# Nanobody design against a DUF309 domain-containing protein

Target, a DUF309 domain-containing protein from Rhodobacterales: MPALIYPDYAYVPGRTPRHPESLFEALRKSVGADGIPERLMETPAWIAGLSYLEEGFFWEAHEVLEPVWVALAPGSDERELVQALIQLANACLKREMGRPQAVLRICEKTRAHLNSIRVARVMGQSLSDLQETVQALENQAHRDMPNWQENAK

Starting nanobody (both chains numbered sequentially): QVQLQESGGGLVQAGGSLRLSCAASGNLFFLSDAGWYRQAPGKERELVAGIDIDERTNYADSVKGRFTISRDNAKNTVYLQMNSLKPEDTAVYYCAVKKKSILRAGSSYEYWGQGTQVTVSS

All structures and binding outcomes here are computed predictions, not measurements.

Step 1. Asn27→Asp/Ser101→Arg/Ile102→Ser/Leu103→Trp is predicted to impair binding severely, and no reliable pose emerges. In the starting design, CDR1 Asn27 hydrogen-bonds to the backbone of target Gly56, and CDR3 Ser101 to target Glu54. Ile102 rests against target Leu53, Phe58 and Leu88, and Leu103 against target Leu50 and Glu54. Losing the hydrophobic fit of this pair is a plausible cause, though the changes cannot be separated. The starting design remains the template.

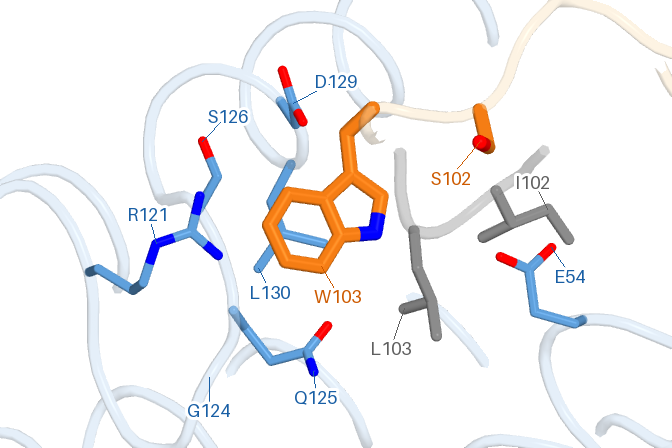
Leu103→Trp and Ile102→Ser overlaid on the template's pose near target Glu54, Gln125 and Leu130, with old side chains gray, new ones orange and target residues blue. Each close-up shows one of several predicted models, with close polar atoms joined by dashes; the discussion ignores those that don't recur across predictions.

Step 2. Ser101→Ile gives a binder predicted to be about as tight as the template. This CDR3 position trades its hydrogen bond with target Glu54 for packing against Glu54 and Thr133. The backbone of binder Leu103 gains a bond to target Gln125, but binder Ile102 lets go of target Leu53 and Leu88. Gains and losses seem to cancel, and the change is not kept.

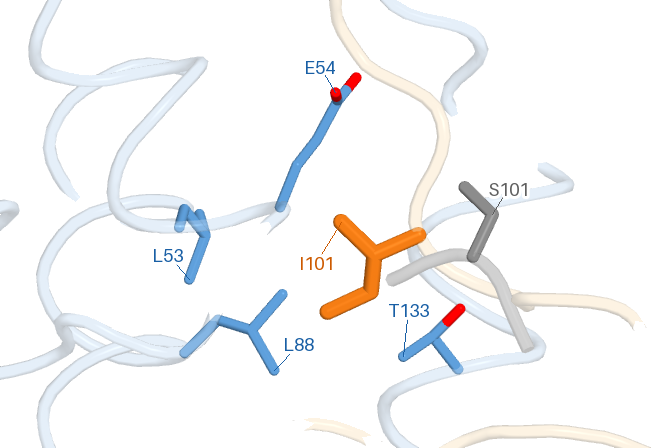
Ser101→Ile with target Leu53, Glu54, Leu88 and Thr133.

Step 3. After Ser101→Leu, the binder shows a predicted gain in affinity. The bond to target Glu54 goes, and Ile102 again leaves target Leu53 and Leu88, but this time the new side chain takes over that hydrophobic patch. Leucine branches farther from the backbone than isoleucine, which may let it reach the spot. Binder Leu103 also picks up target Gln125. This design becomes the template.

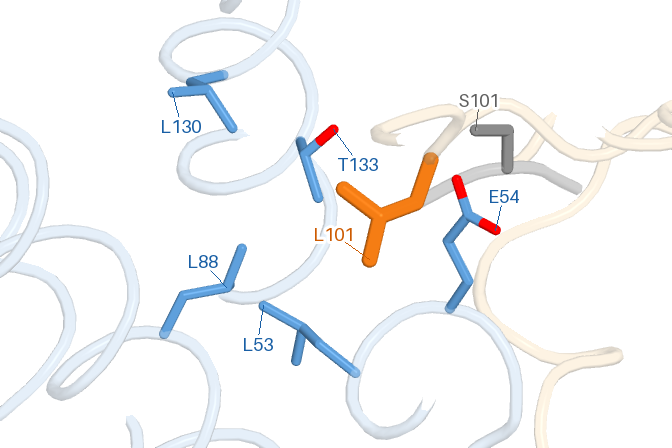
Ser101→Leu with target Leu53, Glu54, Leu88 and Leu130.

Step 4. Phe30→Glu sharply weakens predicted binding and leaves no dependable pose. The CDR1 ring lies against target Phe58, Cys92, Arg95, Leu137 and Gln140. In this template, a carboxylate is probably a poor substitute on such a largely nonpolar surface, especially with target Glu96 nearby. Phe30 stays.

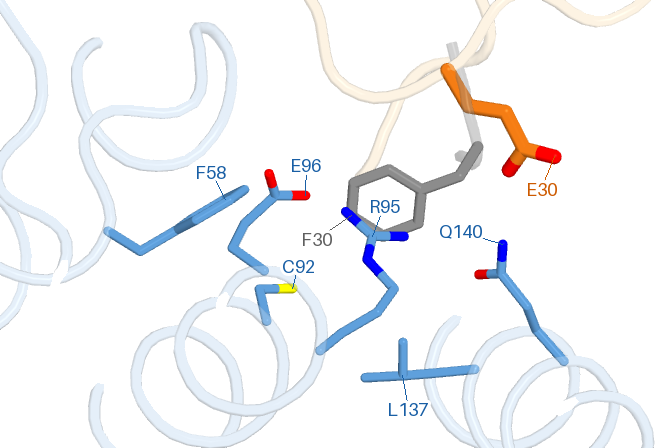
Phe30→Glu with target Phe58, Cys92, Arg95, Glu96 and Leu137.

Step 5. With Phe30→Ile/Leu31→Ala/Lys100→Ala/Leu103→Gln, the modelled binder is far looser than the template and cannot be placed with confidence. Lys100 only grazes the target, but the other changes remove the Phe30 ring, trim Leu31 where it meets target Thr133, and put a polar group where Leu103 meets target Leu50 and Leu53. Reduced hydrophobic contact in both loops may be responsible. The set is dropped.

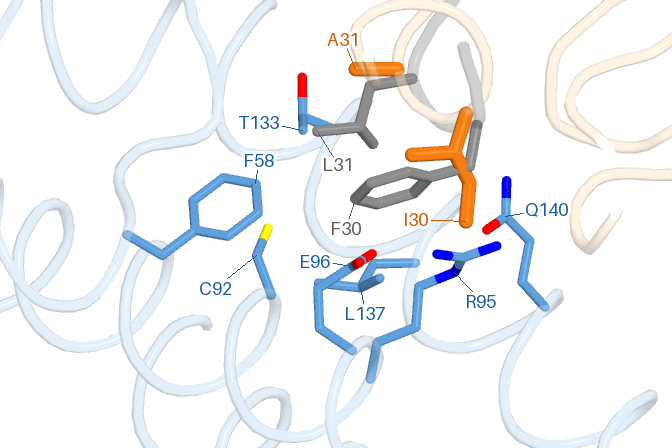
Phe30→Ile and Leu31→Ala overlaid on the template's pose near target Phe58, Arg95, Thr133 and Leu137.

Step 6. After Leu103→Asn, predicted affinity falls steeply, with no trustworthy pose. Leu103 in CDR3 packs against target Leu50, Leu53, Glu54 and Gln125, and its backbone bonds to Glu54 and Gln125. Asparagine is similar in size and could in principle keep the backbone bonds, so the loss points to a need for a nonpolar side chain. Leu103 stays.

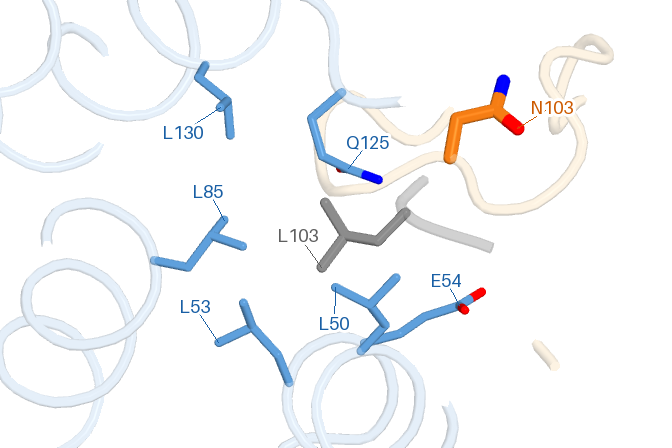
Leu103→Asn with target Leu50, Leu53, Glu54 and Gln125.

Step 7. Leu101→Pro is predicted to weaken binding. Proline gives up target Leu53 and Leu88 and only brushes Glu54. The binder shifts: Ile102 returns to target Leu53, while CDR1 Phe30 loses target Phe58 and Cys92. The short ring probably cannot match leucine's reach and may also constrain the loop. The template is unchanged.

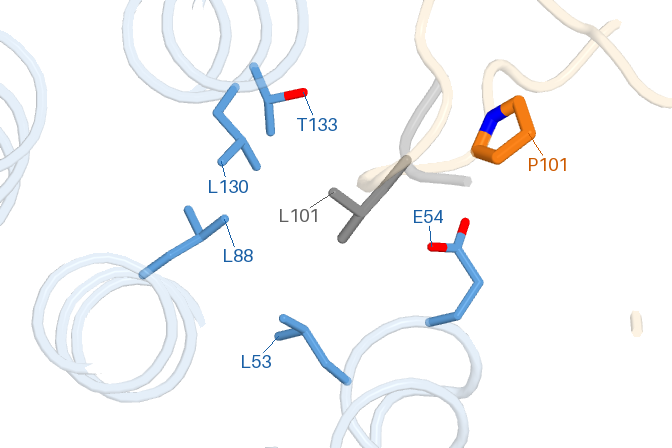
Leu101→Pro with target Leu53, Glu54 and Leu88.

Step 8. Asn27→Leu/Phe30→His/Asp54→Glu/Lys100→Glu yields a much looser binder in the model, with no settled pose. The changes replace Asn27 at target Gly56, make the ring at 30 smaller and more polar, and lengthen CDR2 Asp54, which hydrogen-bonds to target Asn139. They also put a negative charge near target Glu132. Any of these could contribute, and none is kept.

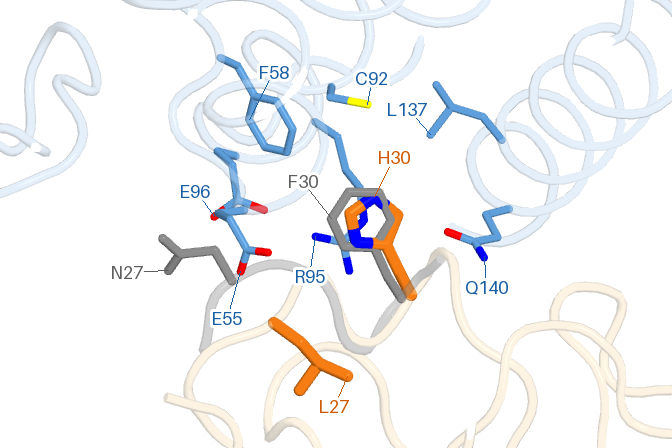
Phe30→His and Asn27→Leu overlaid on the template's pose near target Glu55, Phe58, Cys92 and Arg95.

Step 9. After Leu28→Asp, the binder shows a predicted loss in affinity. Leu28 in CDR1 lies along target Glu54, Glu55, Gly56 and Phe58, whereas aspartate finds no lasting contact. The pose moves, and binder Asn27 and Phe30 lose target Gly56 and Gln140, respectively. Lost packing and repulsion from the target's glutamates are both likely factors. Leu28 stays.

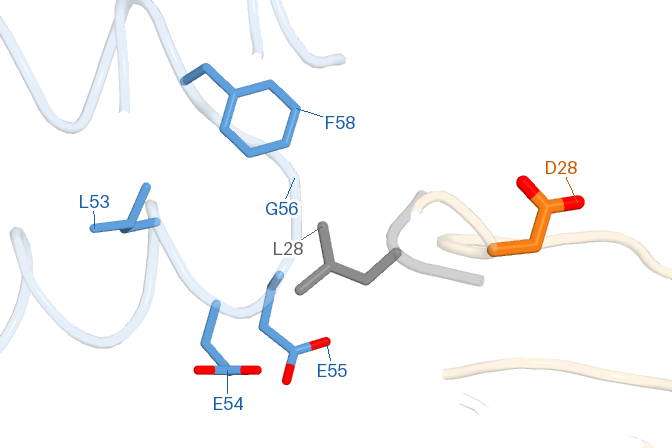
Leu28→Asp with target Glu54, Glu55, Gly56 and Phe58.

Step 10. Leu28→Trp/Glu55→Asp/Leu103→Tyr/Ser107→Lys greatly impairs predicted binding, and the pose becomes uncertain. Bulky rings replace well-packed leucines in CDR1 and CDR3. The binder's CDR2 Glu55, which forms a salt bridge with target Arg143, is shortened, and Ser107's hydroxyl, bonded to target Glu54, is removed. Crowding is one possible explanation, but no change is tested alone. The template stands.

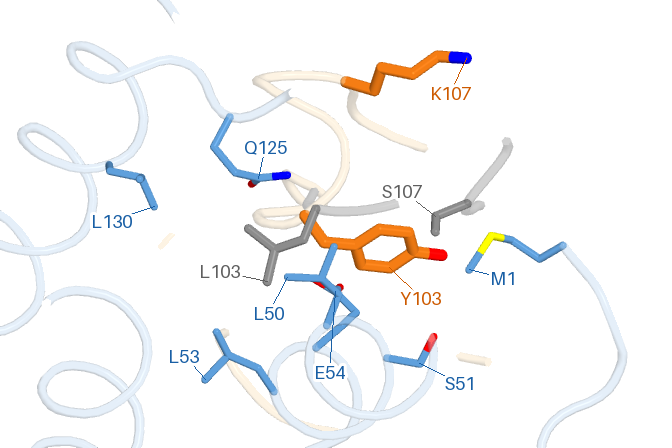
Leu103→Tyr and Ser107→Lys with target Leu50, Leu53, Glu54 and Gln125.

Step 11. The binder carrying Leu28→Ile/Lys99→Glu/Leu101→Lys/Leu103→Ile is predicted to be far looser than the template, and it has no credible pose. CDR3 Lys99 forms a salt bridge with target Glu55, so reversing its charge should turn attraction into repulsion. Lys101 brings a charge to the position facing target Leu53 and Leu88. These may matter more than the isoleucine swaps, though that is untested. The set is dropped.

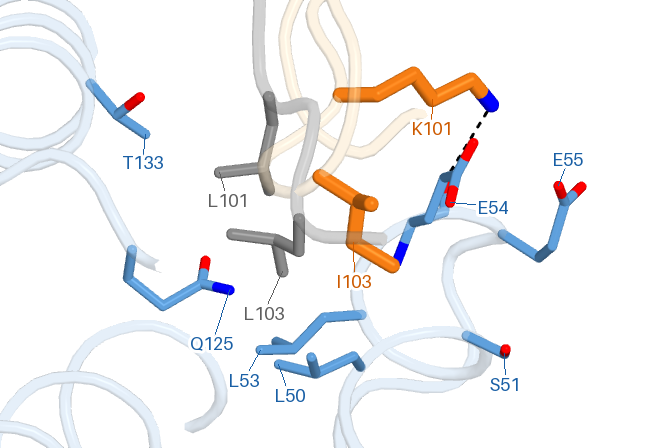
Leu103→Ile and Leu101→Lys with target Leu50, Leu53, Glu54 and Thr133.

Step 12. After Leu28→Phe/Asp54→Asn/Leu101→Ala/Arg104→Lys, computed affinity drops sharply. In a shifted pose, Phe28 settles on target Phe58 and Cys92, which binder Phe30 loses. Ala101 no longer reaches target Leu53 or Leu88, and Asn54 only skims target Asn139. Arg104 had packed on target Leu50, Ser51 and Glu54 and hydrogen-bonded to Ser51, while Lys104 holds nothing steadily. The new aromatic contact apparently cannot offset these losses, and the template stands.

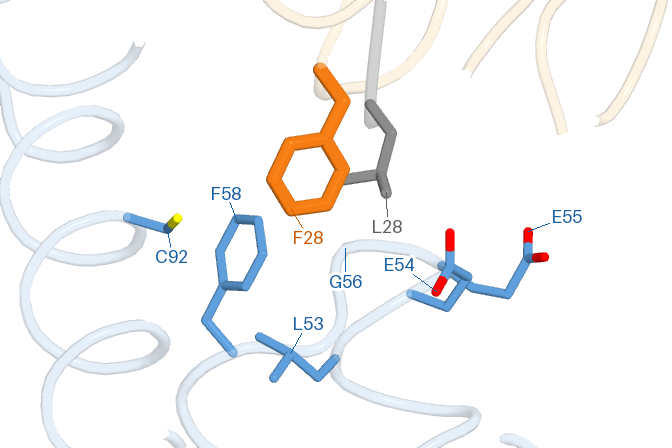
Leu28→Phe with target Glu54, Glu55, Phe58 and Cys92.

Step 13. Leu28→Gly/Glu55→Gly/Lys100→Pro/Arg104→Ser is predicted to impair binding. Gly28 loses leucine's packing, and the binder's Gly55 cannot form the salt bridge with target Arg143. Ser104 leaves target Leu50 and Ser51 and merely grazes Asp129, while Pro100 makes little contact, like the lysine before it. The binder repositions, probably because several supports go at once. None of the changes is kept.

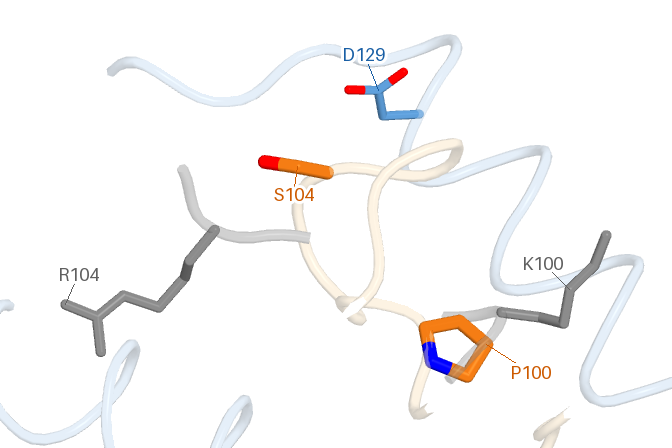
Arg104→Ser and Lys100→Pro near target Asp129, with the old binder overlaid on the new pose.

Step 14. Tyr109→Lys makes the modelled binder tighter than the template. The CDR3 tyrosine has no stable contact, and lysine comes just within reach of target Glu55. The pose shifts: binder Asn27 moves from target Gly56 to Phe58, Phe30 leaves target Phe58 and gains Ala136, and framework Asn73 bonds to target Gln140. Positive charge should suit this acidic stretch, although so light a contact does not fully explain the gain. This design becomes the template.

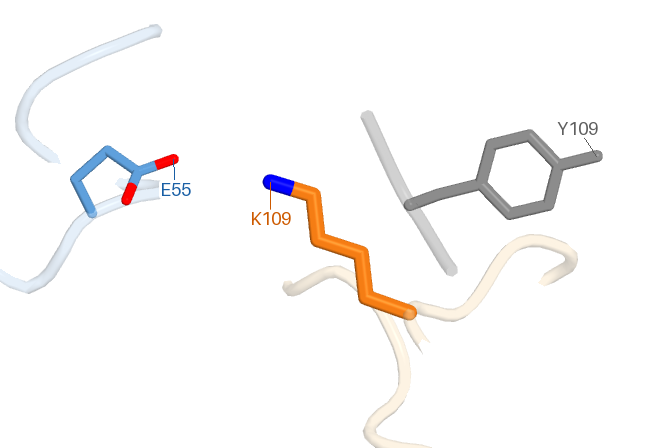
Tyr109→Lys with target Glu55.

Step 15. After Phe30→Leu/Leu31→Glu/Leu101→Ile/Gly106→Leu, the binder shows a large predicted loss in affinity and no reliable pose. In this template, Phe30 rests on target Arg95, Ala136, Leu137 and Gln140, and Leu101 on target Glu54. Leu31 and Gly106 lie at the margins, near target Ala136 and Asp129. Altered packing or the loss of glycine's flexibility in CDR3 could be involved. The set is dropped.

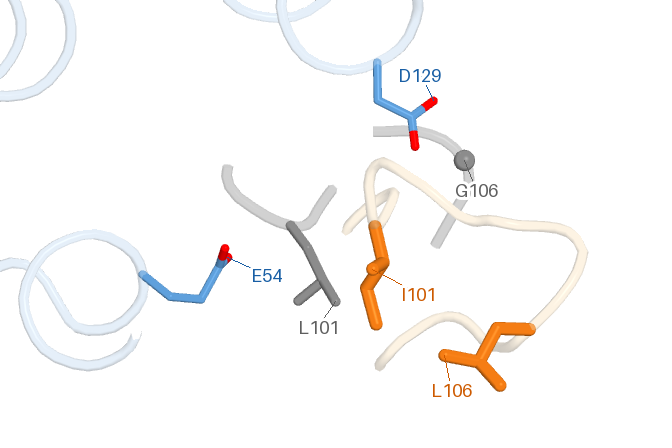
Gly106→Leu and Leu101→Ile overlaid on the template's pose near target Glu54 and Asp129.

Step 16. Ile53→Trp strongly impairs predicted binding. The CDR2 isoleucine only brushes target Arg143. Tryptophan packs against target Ala136, but binder Ile102 loses target Phe58. The large ring may disturb how CDR3 sits, though the contacts alone do not account for so big a drop. Ile53 stays.

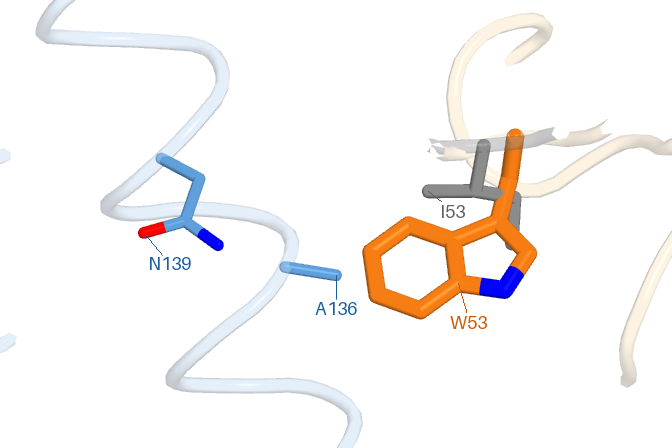
Ile53→Trp with target Ala136 and Asn139.

Step 17. Phe30→Glu/Leu31→Gly/Ala34→Val/Ala105→Pro gives a binder predicted to be tighter than the template. Glu30 keeps contact with target Arg95 and hydrogen-bonds to Gln140, despite lying near the like charges of target Glu96 and Asp144. Gly31 makes little contact and Val34 none that lasts, while Pro105 packs on target Asp129 and Glu132 as alanine did. The pose shifts, bringing framework Val2 onto target Tyr6 and Glu55. Phe30→Glu alone was very damaging in step 4, so its effect seems to depend on the surrounding sequence and pose. No single change can take the credit, and all are kept.

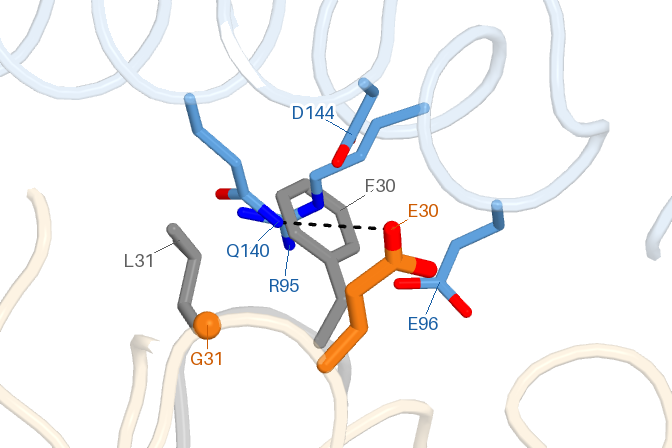
Phe30→Glu and Leu31→Gly near target Arg95, Glu96, Gln140 and Asp144, with the old binder overlaid on the new pose.

The best design carries Phe30→Glu/Leu31→Gly/Ala34→Val/Ser101→Leu/Ala105→Pro/Tyr109→Lys. It has a confidently modelled interface and is predicted to bind far better than the starting nanobody.

Final sequence: QVQLQESGGGLVQAGGSLRLSCAASGNLFEGSDVGWYRQAPGKERELVAGIDIDERTNYADSVKGRFTISRDNAKNTVYLQMNSLKPEDTAVYYCAVKKKLILRPGSSKEYWGQGTQVTVSS

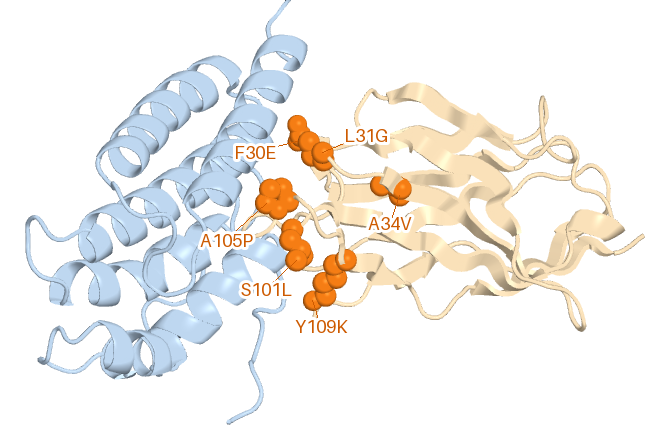
The final complex, with the target pale blue, the binder pale orange and side chains that differ from the start as orange spheres.

The predictions favor a hydrophobic CDR3 tip on the target's Leu50, Leu53 and Leu88. In the final pose, binder Ile102 and Leu103 cover this patch, and their backbones hydrogen-bond to target Glu54. Leucine is the best residue tried at 101, although it ends up against target Glu54, with Ile102 back on Leu88. Around the tip, the model favors positive charge facing the target's acids: binder Lys99 pairs with target Glu54, and Lys109 with target Glu55. Binder Asp54 provides the opposite pairing with target Arg143.

CDR1 and the framework extend the modelled interface. Binder Leu28 supplies nonpolar packing on target Glu55, Asn27 hydrogen-bonds to target Arg15 and Gly56, and Val2 and Ser25 rest on target Phe57. Position 30 meets target Arg95 and Gln140, with phenylalanine favored in the earlier pose and glutamate accepted only alongside the other late changes.

The predictions argue against asparagine at binder position 103, proline at 101, aspartate at 28 and tryptophan at 53. Every combination that replaces Leu103 also fares very poorly, so the model favors keeping that leucine and tuning charge at the edge of the hydrophobic patch.